Designing an antibody Fv against a Lokiarchaeota Roadblock/LAMTOR2 protein

The target is a Roadblock/LAMTOR2 domain-containing protein from a Candidatus Lokiarchaeota archaeon.

Target sequence: MSVEEIIDGLLEEDQNVGGVAVIANDGTLVYQTENWDLTSEVQNVLDSVNAGSSTVLLGVKYMIVERTPERIIGTNIQGKGHLIFAPFDGGVLATYILPQVGPREALFNVQSYAQKLKGQF

Starting Fv, with heavy (HC) and light (LC) chains each numbered sequentially: VH: QVQLQQSGAELMKPGASVKISCKSTGYTLTSGFIEWIKQRPGHGLEWIGEIYAGYGTTNYNEKFKGKATFTADTSSNTAYMQLSSLTFEDSAVYYCAREERDDDGFYIDYWGQGTSVTVSS VL: DIVMTQSPSSLSASLGGRVTITCKASQDINNLIGWYQHRPGKGPRLLIHYASRLAPGIPSRFSGGGSGRDYSFNISNLEPEDIATYYCLQDGYPYTFGGGTKLEIK

Predicted structure:
């Protein structure tokens, strides 16, 4: 399956995922949905995987509430939504999570689809 | 060195609007947030809100929604706050300030000199 | 909103002396607190952030500490330029300030 087909599957599976980007370990932006443009934010995403109690993406502040090798979870306390980053072998699946649910609501699906991206690029 | 230079004192009538400028030097306005703070005698300091000039993203303290409006002009490295429908309670010194970020969170480091607004009939 | 209760509201001390100012938060703020010096006619100046980190260029006679809800700020070896009002600020959302402490040197 292509990266695009995998991400389309995630968006169909989980309506709480509002935007997606796929970032290679070398900083290449492999794919992103049109509604969430991380072109200028790639390094911020990669840095946030490794460290920091917060990040800013597209001018929105997120407090990092969990960081493990398998997931980084952030939330905006003003109700502007959440982040789930799922590292995989080859890159990071970055997702925006709609504010109507908790920051971990889509976690299983995001991690599952991150594993499907292995070897696709 | 970072400096924030604010516009001069304003004497205003009730019901008018006023626009305060905050020019940054030694620092690029698009690299972070500019904060706005109100100091009214006898009432201490209150955070009004902030703007991220790079994307035009704003966060307002709920108390000031509808009262304050933030804009920025990145070409002149200047942030603005407009106060509308002025009342006697809007008489205060208003500060702009820069927000910095490190691994532990956000904090305010450099402040402007303040702009006095006096609302009088 | 997190309420910051700053004490005392004013104090007087001698040159060369030491003062302590405290702030108590209405909830745990995880060291997300800064301390500011405000001299009349000027903008506030950051002295300390993250409870105990000295800002660049600030002399080590300024210090901070505490944890949880209870935080303190100290000035040792008081100098005439330390005449100012001092504020704590909690760095969560929304930003909220302590009521201030006016320092006089006699």
């Amino acid at each position: 399956m292509s990266v695009e087909e995998i991400i389309d599957g995630l968006l169909e599976e989980d309506q709480n995922v509002g935007g997606v980007a796929v970032i290679a370990n070398d900083g290449t932006l492999v794919y992103q949905t049109e509604n969430w443009d991380l072109t200028s934010e790639v390094q911020n995403v990669l840095d946030s995987v490794n460290a920091g109690s917060s990040t800013v993406l597209l001018g929105v502040k997120y407090m990092i509430v969990e960081r493990t090798p398998e997931r980084i979870i952030g939330t905006n306390i003003q109700g502007k939504g959440h982040l789930i980053f799922a590292p995989f072998d080859g890159g990071v699946l970055a997702t925006y999570i709609l504010p109507q649910v908790g920051p971990r609501e889509a976690l299983f699906n995001v991690q599952s689809y991150a594993q499907k991206l292995k070897g696709q690029f | 060195q970072v400096q924030l230079q604010q516009s001069g004192a304003e004497l205003m009538k009730p019901g008018a609007s006023v626009k305060i400028s905050c020019k940054s030097t030694g620092y690029t306005l698009t690299s972070g947030f500019i904060e706005w703070i109100k100091q009214r005698p006898g009432h201490g300091l209150e955070w009004i809100g902030e703007i991220y000039a790079g994307y035009g993203t704003t966060n307002y303290n709920e108390k000031f929604k509808g009262k304050a409006t933030f804009t920025a002009d990145t070409s002149s490295n200047t942030a603005y706050m407009q106060l509308s429908s002025l009342t006697f309670e809007d008489s205060a010194v208003y500060y702009c300030a820069r927000e910095e970020r490190d691994d532990d969170g956000f904090y305010i480091d450099y402040w402007g000199q303040g702009t006095s607004v006096t609302v009088s009939s | 909103d997190i309420v910051m209760t700053q004490s005392p509201s004013s104090l007087s001390a001698s040159l060369g002396g030491r003062v302590t100012i405290t702030c108590k938060a209405s909830q745990d703020i995880n060291n997300l607190i800064g301390w500011y010096q405000h001299r009349p006619g000027k903008g506030p100046r950051l002295l300390i952030h993250y409870a105990s980190r000295l800002a660049p260029g600030i002399p080590s006679r300024f210090s901070g500490g505490g944890s949880g809800r209870d935080y303190s700020f100290n000035i040792s070896n008081l100098e005439p330029e330390d005449i100012a009002t001092y504020y704590c600020l909690q760095d969560g959302y929304p930003y909220t300030f302590g009521g201030g402490t006016k320092l006089e040197i006699k």

All structures and binding outcomes here are computed predictions, not measurements.

1. What does HC F106->T do to binding? In the starting design, our baseline, HC F106 rests against target S54, V56 and K61. Result: It greatly impairs predicted binding. No reliable pose emerges, perhaps because threonine is too small to cover the surface beneath the ring.

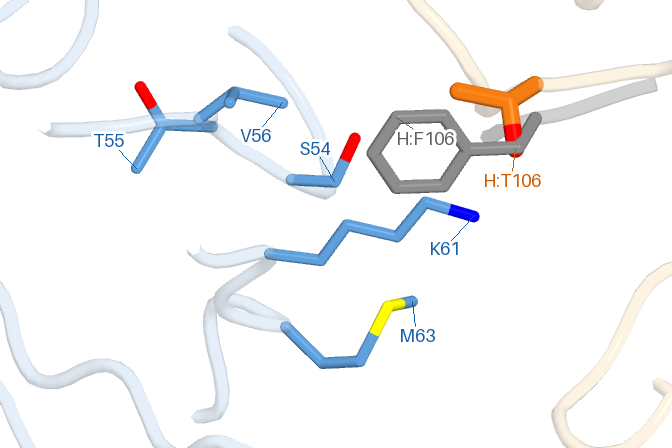
HC F106->T, overlaid on the earlier pose near target S54, V56 and K61, with the old side chain gray, the new one orange and target residues blue. Each close-up shows one of several predicted models, with close polar atoms joined by dashes; the discussion ignores those that don't recur across predictions.

2. Do HC Y55->M and LC Y93->S make the binder stick better? HC Y55 hydrogen-bonds to target E41 and touches L58; LC Y93 lies against target I77 and Q78. Result: No, predicted binding is far worse. The pose changes, placing HC M55 against target G18, N35, W36 and Y96, while LC S93 only grazes its old partners. Losing both rings may unseat the binder.

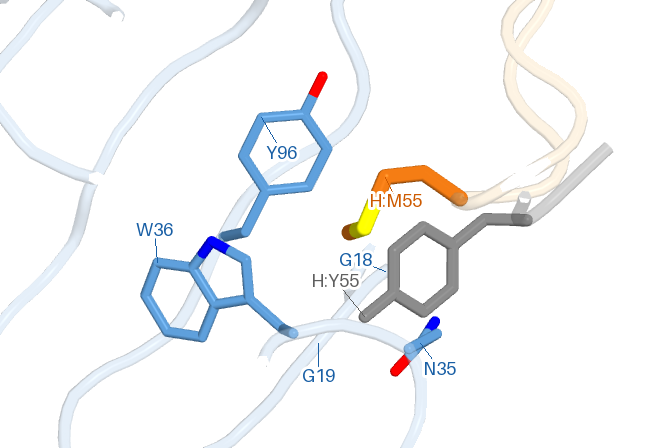
HC Y55->M in the new pose, with target G18, N35, W36 and Y96.

3. Is LC Y93->F with LC P94->T an improvement or a regression? LC Y93 contacts target I77 and Q78, while LC P94 has no consistent partner. Result: A predicted improvement, and the new baseline. LC F93 meets target K61, Y62, M63 and I77, LC T94 brushes Q78, and LC Y95 gains a hydrogen bond to K61. A ring without a hydroxyl may suit this largely nonpolar patch, though either edit could be responsible.

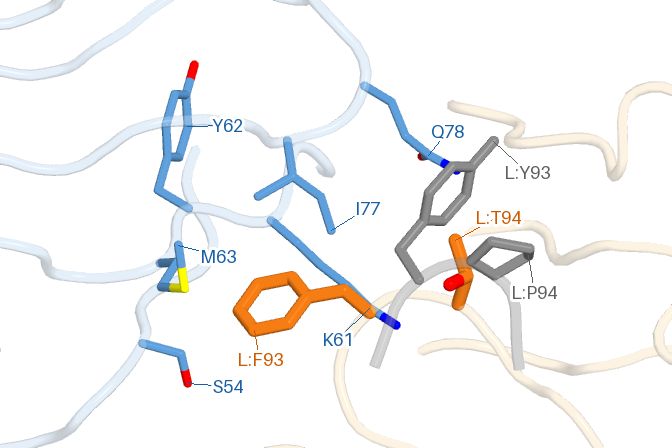
LC Y93->F and P94->T, with target K61, Y62, M63, I77 and Q78.

4. Do HC R101->N and LC F93->W raise, lower or preserve binding? HC R101 skims target S54, T55 and V56; LC F93 covers target K61, Y62, M63 and I77. Result: They lower it sharply in the prediction. HC N101 hydrogen-bonds to target S54, but LC W93 keeps only I77. Tryptophan may be too bulky here, although its effect is not isolated.

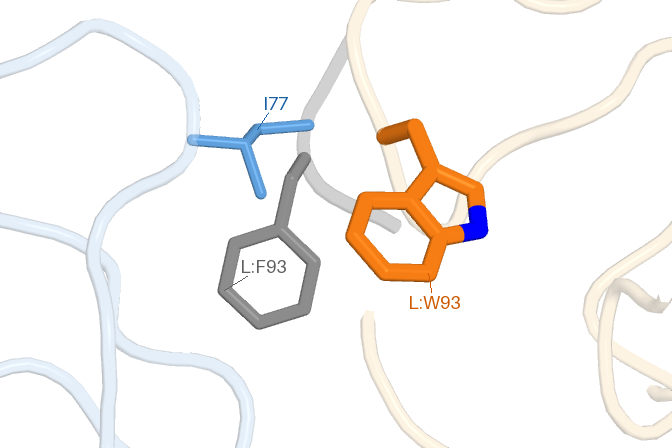
LC F93->W beside target I77.

5. How do HC T57->H and HC D103->L affect binding? HC T57 hydrogen-bonds to the target L58 backbone and touches G59; the HC D103 backbone bonds to target S53. Result: They greatly impair predicted binding. HC H57 keeps both contacts, but HC L103 loses one bond to target S53, and LC Y95 releases K61. These small changes do not fully explain the drop.

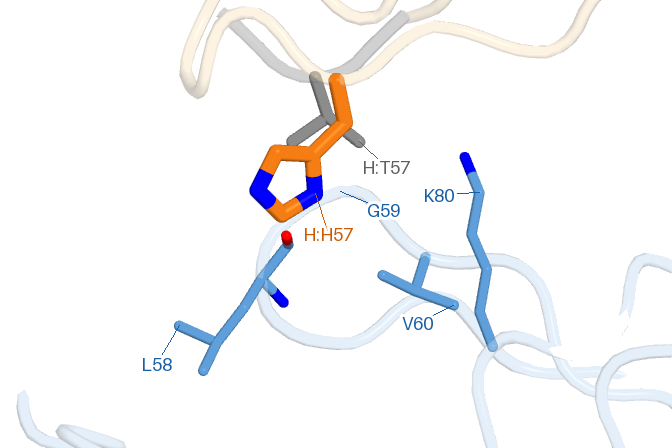
HC T57->H, with target L58, G59, V60 and K80.

6. Does the binder hold on better with HC T57->E and HC F106->E? HC T57 contacts target L58 and G59, and HC F106 covers target S54, V56 and K61. Result: No, predicted binding is much worse. HC E57 and E106 form salt bridges with target K80 and K61 respectively, but HC D103 loses its bonds to S53. New charge pairs apparently cannot replace the lost ring packing and backbone bonds.

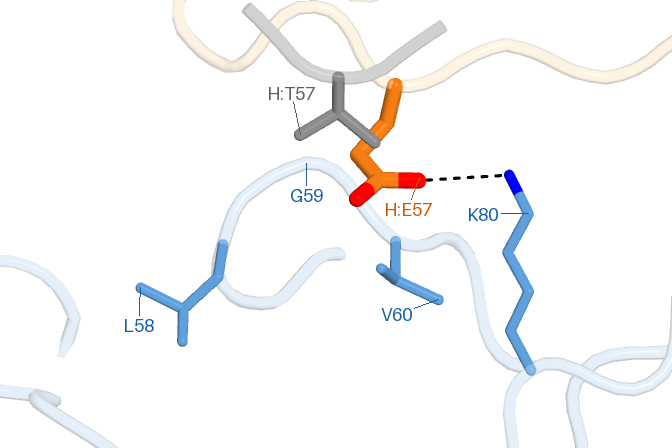
HC T57->E, with target L58, G59, V60 and K80.

7. Is LC T94->K a step forward or back? LC T94 only brushes target Q78. Result: A predicted step back. The lysine adds no contact, LC F93 leaves target K61 and M63, and LC Y95 loses its bond to K61. A positive charge may be unwelcome near target K61 and K80.

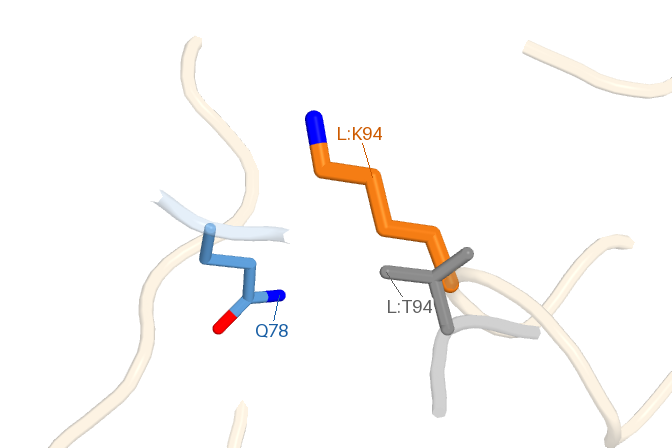
LC T94->K beside target Q78.

8. Does HC G54->K raise, lower or preserve binding? HC G54 makes no lasting target contact. Result: It raises predicted binding and becomes the baseline. The lysine hydrogen-bonds to the target S40 backbone. Its length probably gives it access to this loop, where acidic target E41 also suits a positive charge.

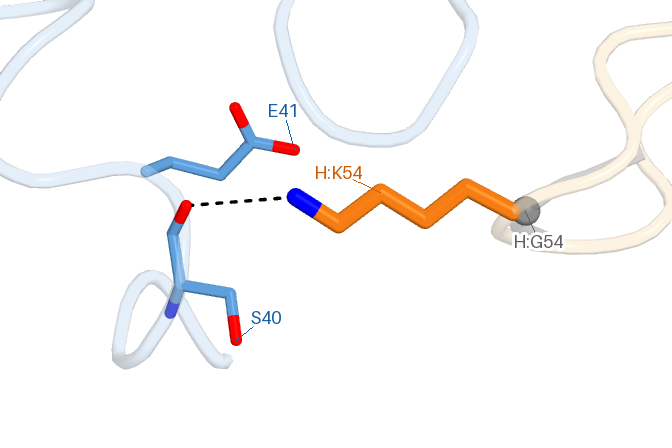
HC G54->K, with target S40 and E41.

9. What effect does LC G92->Y have? The LC G92 backbone hydrogen-bonds to target K61. Result: It impairs predicted binding. The tyrosine reaches target M63, but the backbone bond disappears, as do those from LC Y95 to target K61 and HC K54 to target S40. Glycine probably allows a closer fit around K61.

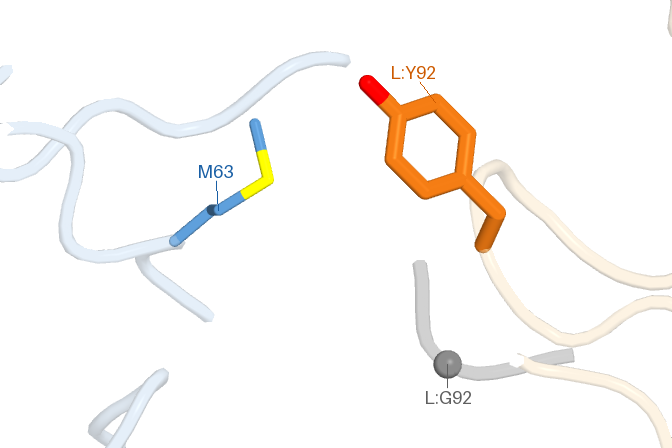
LC G92->Y beside target M63.

10. Do HC Y55->F and HC D103->S tighten binding? HC Y55 lies against target E41 and L58 and hydrogen-bonds to E41; HC D103 touches target G52 and bonds to S53 through its backbone. Result: No, predicted binding stays roughly where it was, and so does the baseline. HC F55 keeps the packing and HC S103 the backbone bonds, suggesting that neither the hydroxyl nor the carboxylate is essential.

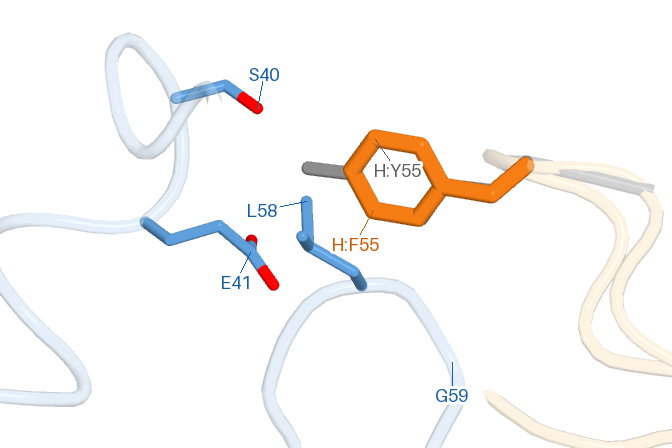
HC Y55->F, with target S40, E41, L58 and G59.

11. Is HC F106->W with LC Y95->Q an improvement or a regression? HC F106 sits on target S54, V56 and K61, and LC Y95 hydrogen-bonds to K61. Result: Neither; it is predicted to perform on par and is not adopted. HC W106 covers the same residues, while LC Q95 only grazes target K61. Another aromatic seems acceptable at HC 106, though the edits could offset each other.

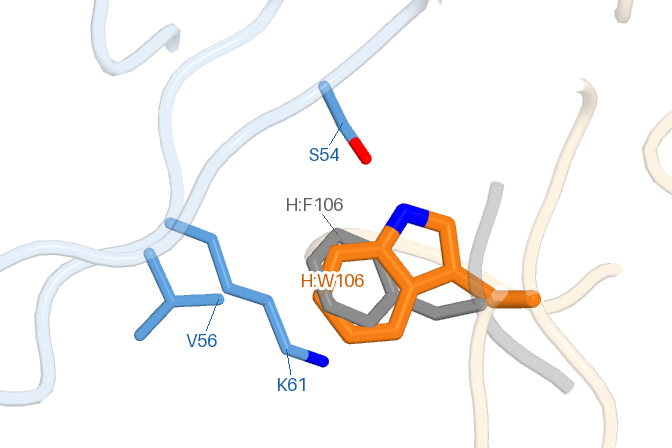
HC F106->W, with target S54, V56 and K61.

12. Which way do HC Y55->L and HC R101->D move binding? HC Y55 contacts target E41 and L58; HC R101 hydrogen-bonds to the target S54 backbone. Result: They lower predicted binding substantially. HC L55 retains only target L58. HC D101 bonds to target S54, but HC T57 and D103 lose bonds to the target backbone. The missing ring, the reversed charge or both may be responsible.

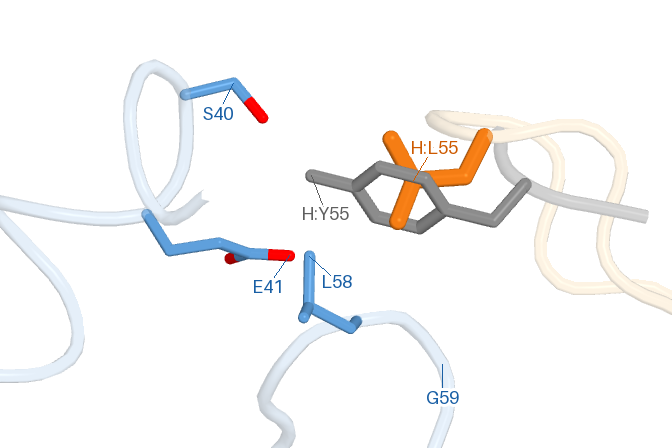
HC Y55->L, with target S40, E41, L58 and G59.

13. What do HC T57->I and HC F106->L do to binding? HC T57 bonds to the target L58 backbone and touches G59; HC F106 covers target S54, V56 and K61. Result: They severely impair predicted binding, leaving no trustworthy pose. Isoleucine lacks the hydroxyl and leucine the flat ring, and either loss could matter.

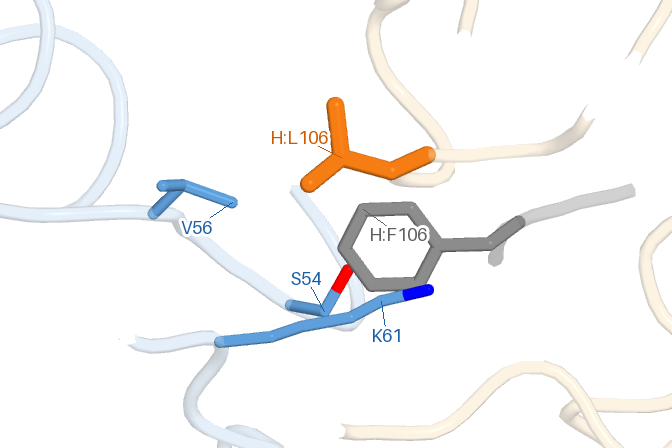
HC F106->L, with target S54, V56 and K61.

14. Do HC F33->Y and HC G105->T give a better grip? HC F33 presses on target V56 and K61, and the HC G105 backbone bonds to target S53. Result: No, predicted binding is far worse, and the pose is uncertain. Both edits add bulk where space may be tight, but their effects cannot be separated.

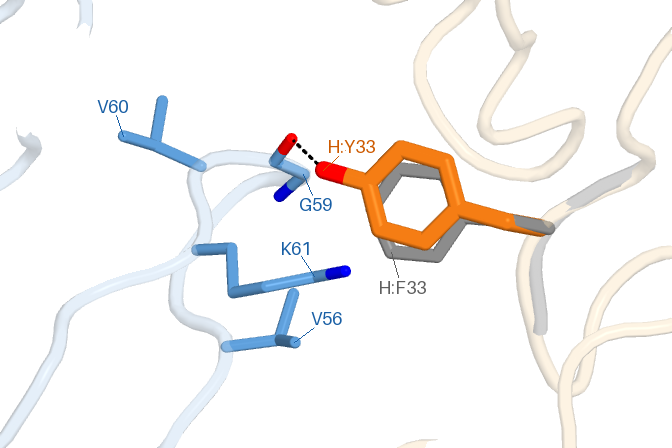
HC F33->Y, with target V56, G59, V60 and K61.

15. Is HC Y55->F with HC N59->T a gain or a loss? HC Y55 touches target L58 and bonds to E41; HC N59 hydrogen-bonds to target Q78. Result: A predicted gain, and the new baseline. HC F55 keeps the ring contacts, HC T59 lies against target Q78 and bonds to K80, and HC E35 gains a salt bridge with K61. Design 10 hints that the threonine matters more, but neither edit is tested alone.

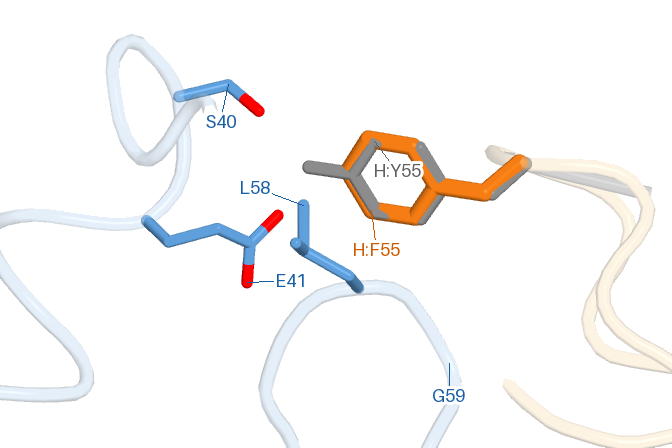
HC Y55->F, with target S40, E41, L58 and G59.

16. Does HC R101->H raise, lower or preserve binding? HC R101 hydrogen-bonds to the target S54 backbone. Result: It preserves predicted binding, and the baseline stays. Histidine keeps that bond, adds another to target S54 and touches T55, while HC G105 loses its bond to S53. The gains and loss may cancel.

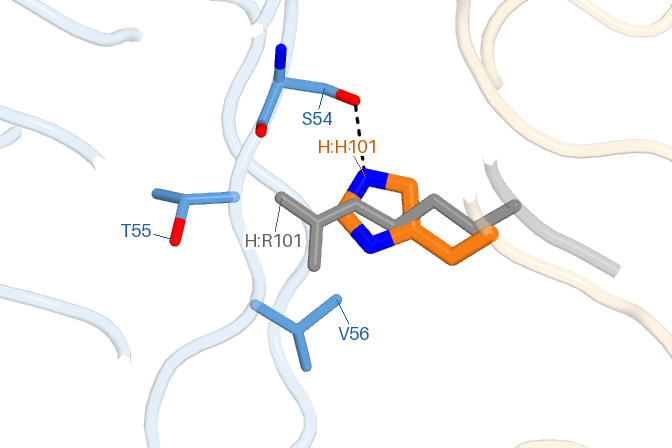
HC R101->H, with target S54, T55 and V56.

17. How does HC I108->T affect binding? HC I108 has no persistent target contact. Result: It impairs predicted binding. Threonine makes no contact either, yet the HC E35 bridge to target K61, HC T59 packing on target Q78 and HC G105 bond to target S53 all vanish. Isoleucine may support the binding loops from within.

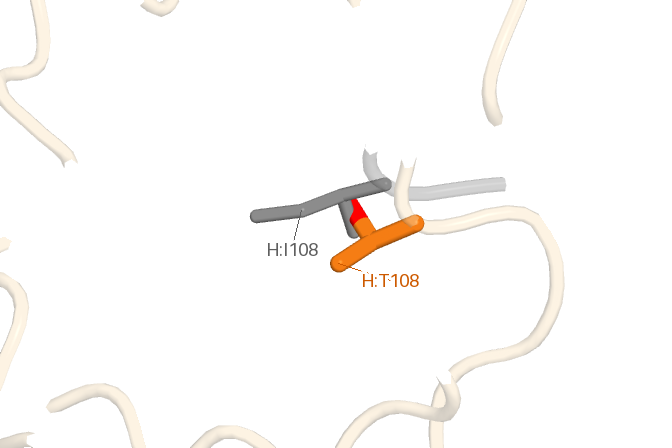
HC I108->T, with no target residue close enough to show.

Design 15 is the best overall, with a confidently modelled interface and far better predicted binding than the start. It carries HC G54->K, Y55->F and N59->T, plus LC Y93->F and P94->T.

Final sequence: VH: QVQLQQSGAELMKPGASVKISCKSTGYTLTSGFIEWIKQRPGHGLEWIGEIYAKFGTTTYNEKFKGKATFTADTSSNTAYMQLSSLTFEDSAVYYCAREERDDDGFYIDYWGQGTSVTVSS VL: DIVMTQSPSSLSASLGGRVTITCKASQDINNLIGWYQHRPGKGPRLLIHYASRLAPGIPSRFSGGGSGRDYSFNISNLEPEDIATYYCLQDGFTYTFGGGTKLEIK

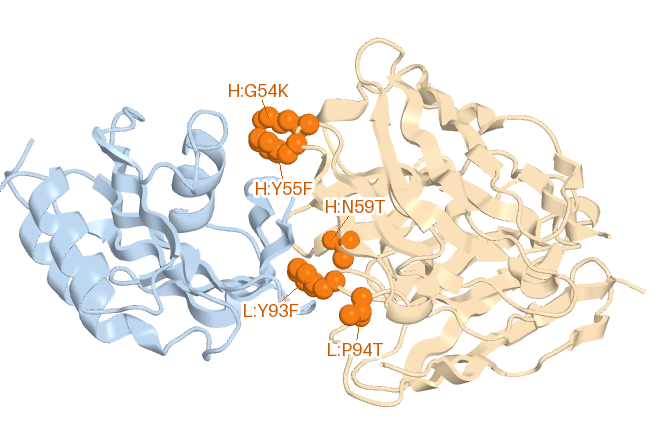
The final complex, with the target pale blue, the binder pale orange and changed side chains as orange spheres.

What does this target want? The predictions favor surrounding target K61 with acidic HC E35, E50 and E99, while aromatic HC F33, Y52 and F106 cover neighboring target V56. The backbone of HC 103 to 105 holds target S53, and HC R101, or histidine there, bonds to target S54.

Around this center, they favor lysine at HC 54 for target S40 and E41, a ring at HC 55 against target L58, and threonines at HC 57 and 59 for target L58, Q78 and K80. Phenylalanine at LC 93 suits target M63 and I77.

They disfavor nonaromatic residues at HC 106, bulk at LC 92, lysine at LC 94 and threonine in place of HC I108. Evidence from paired edits also cautions against removing the HC 55 ring, replacing HC T57, or enlarging HC F33, HC G105 or LC F93.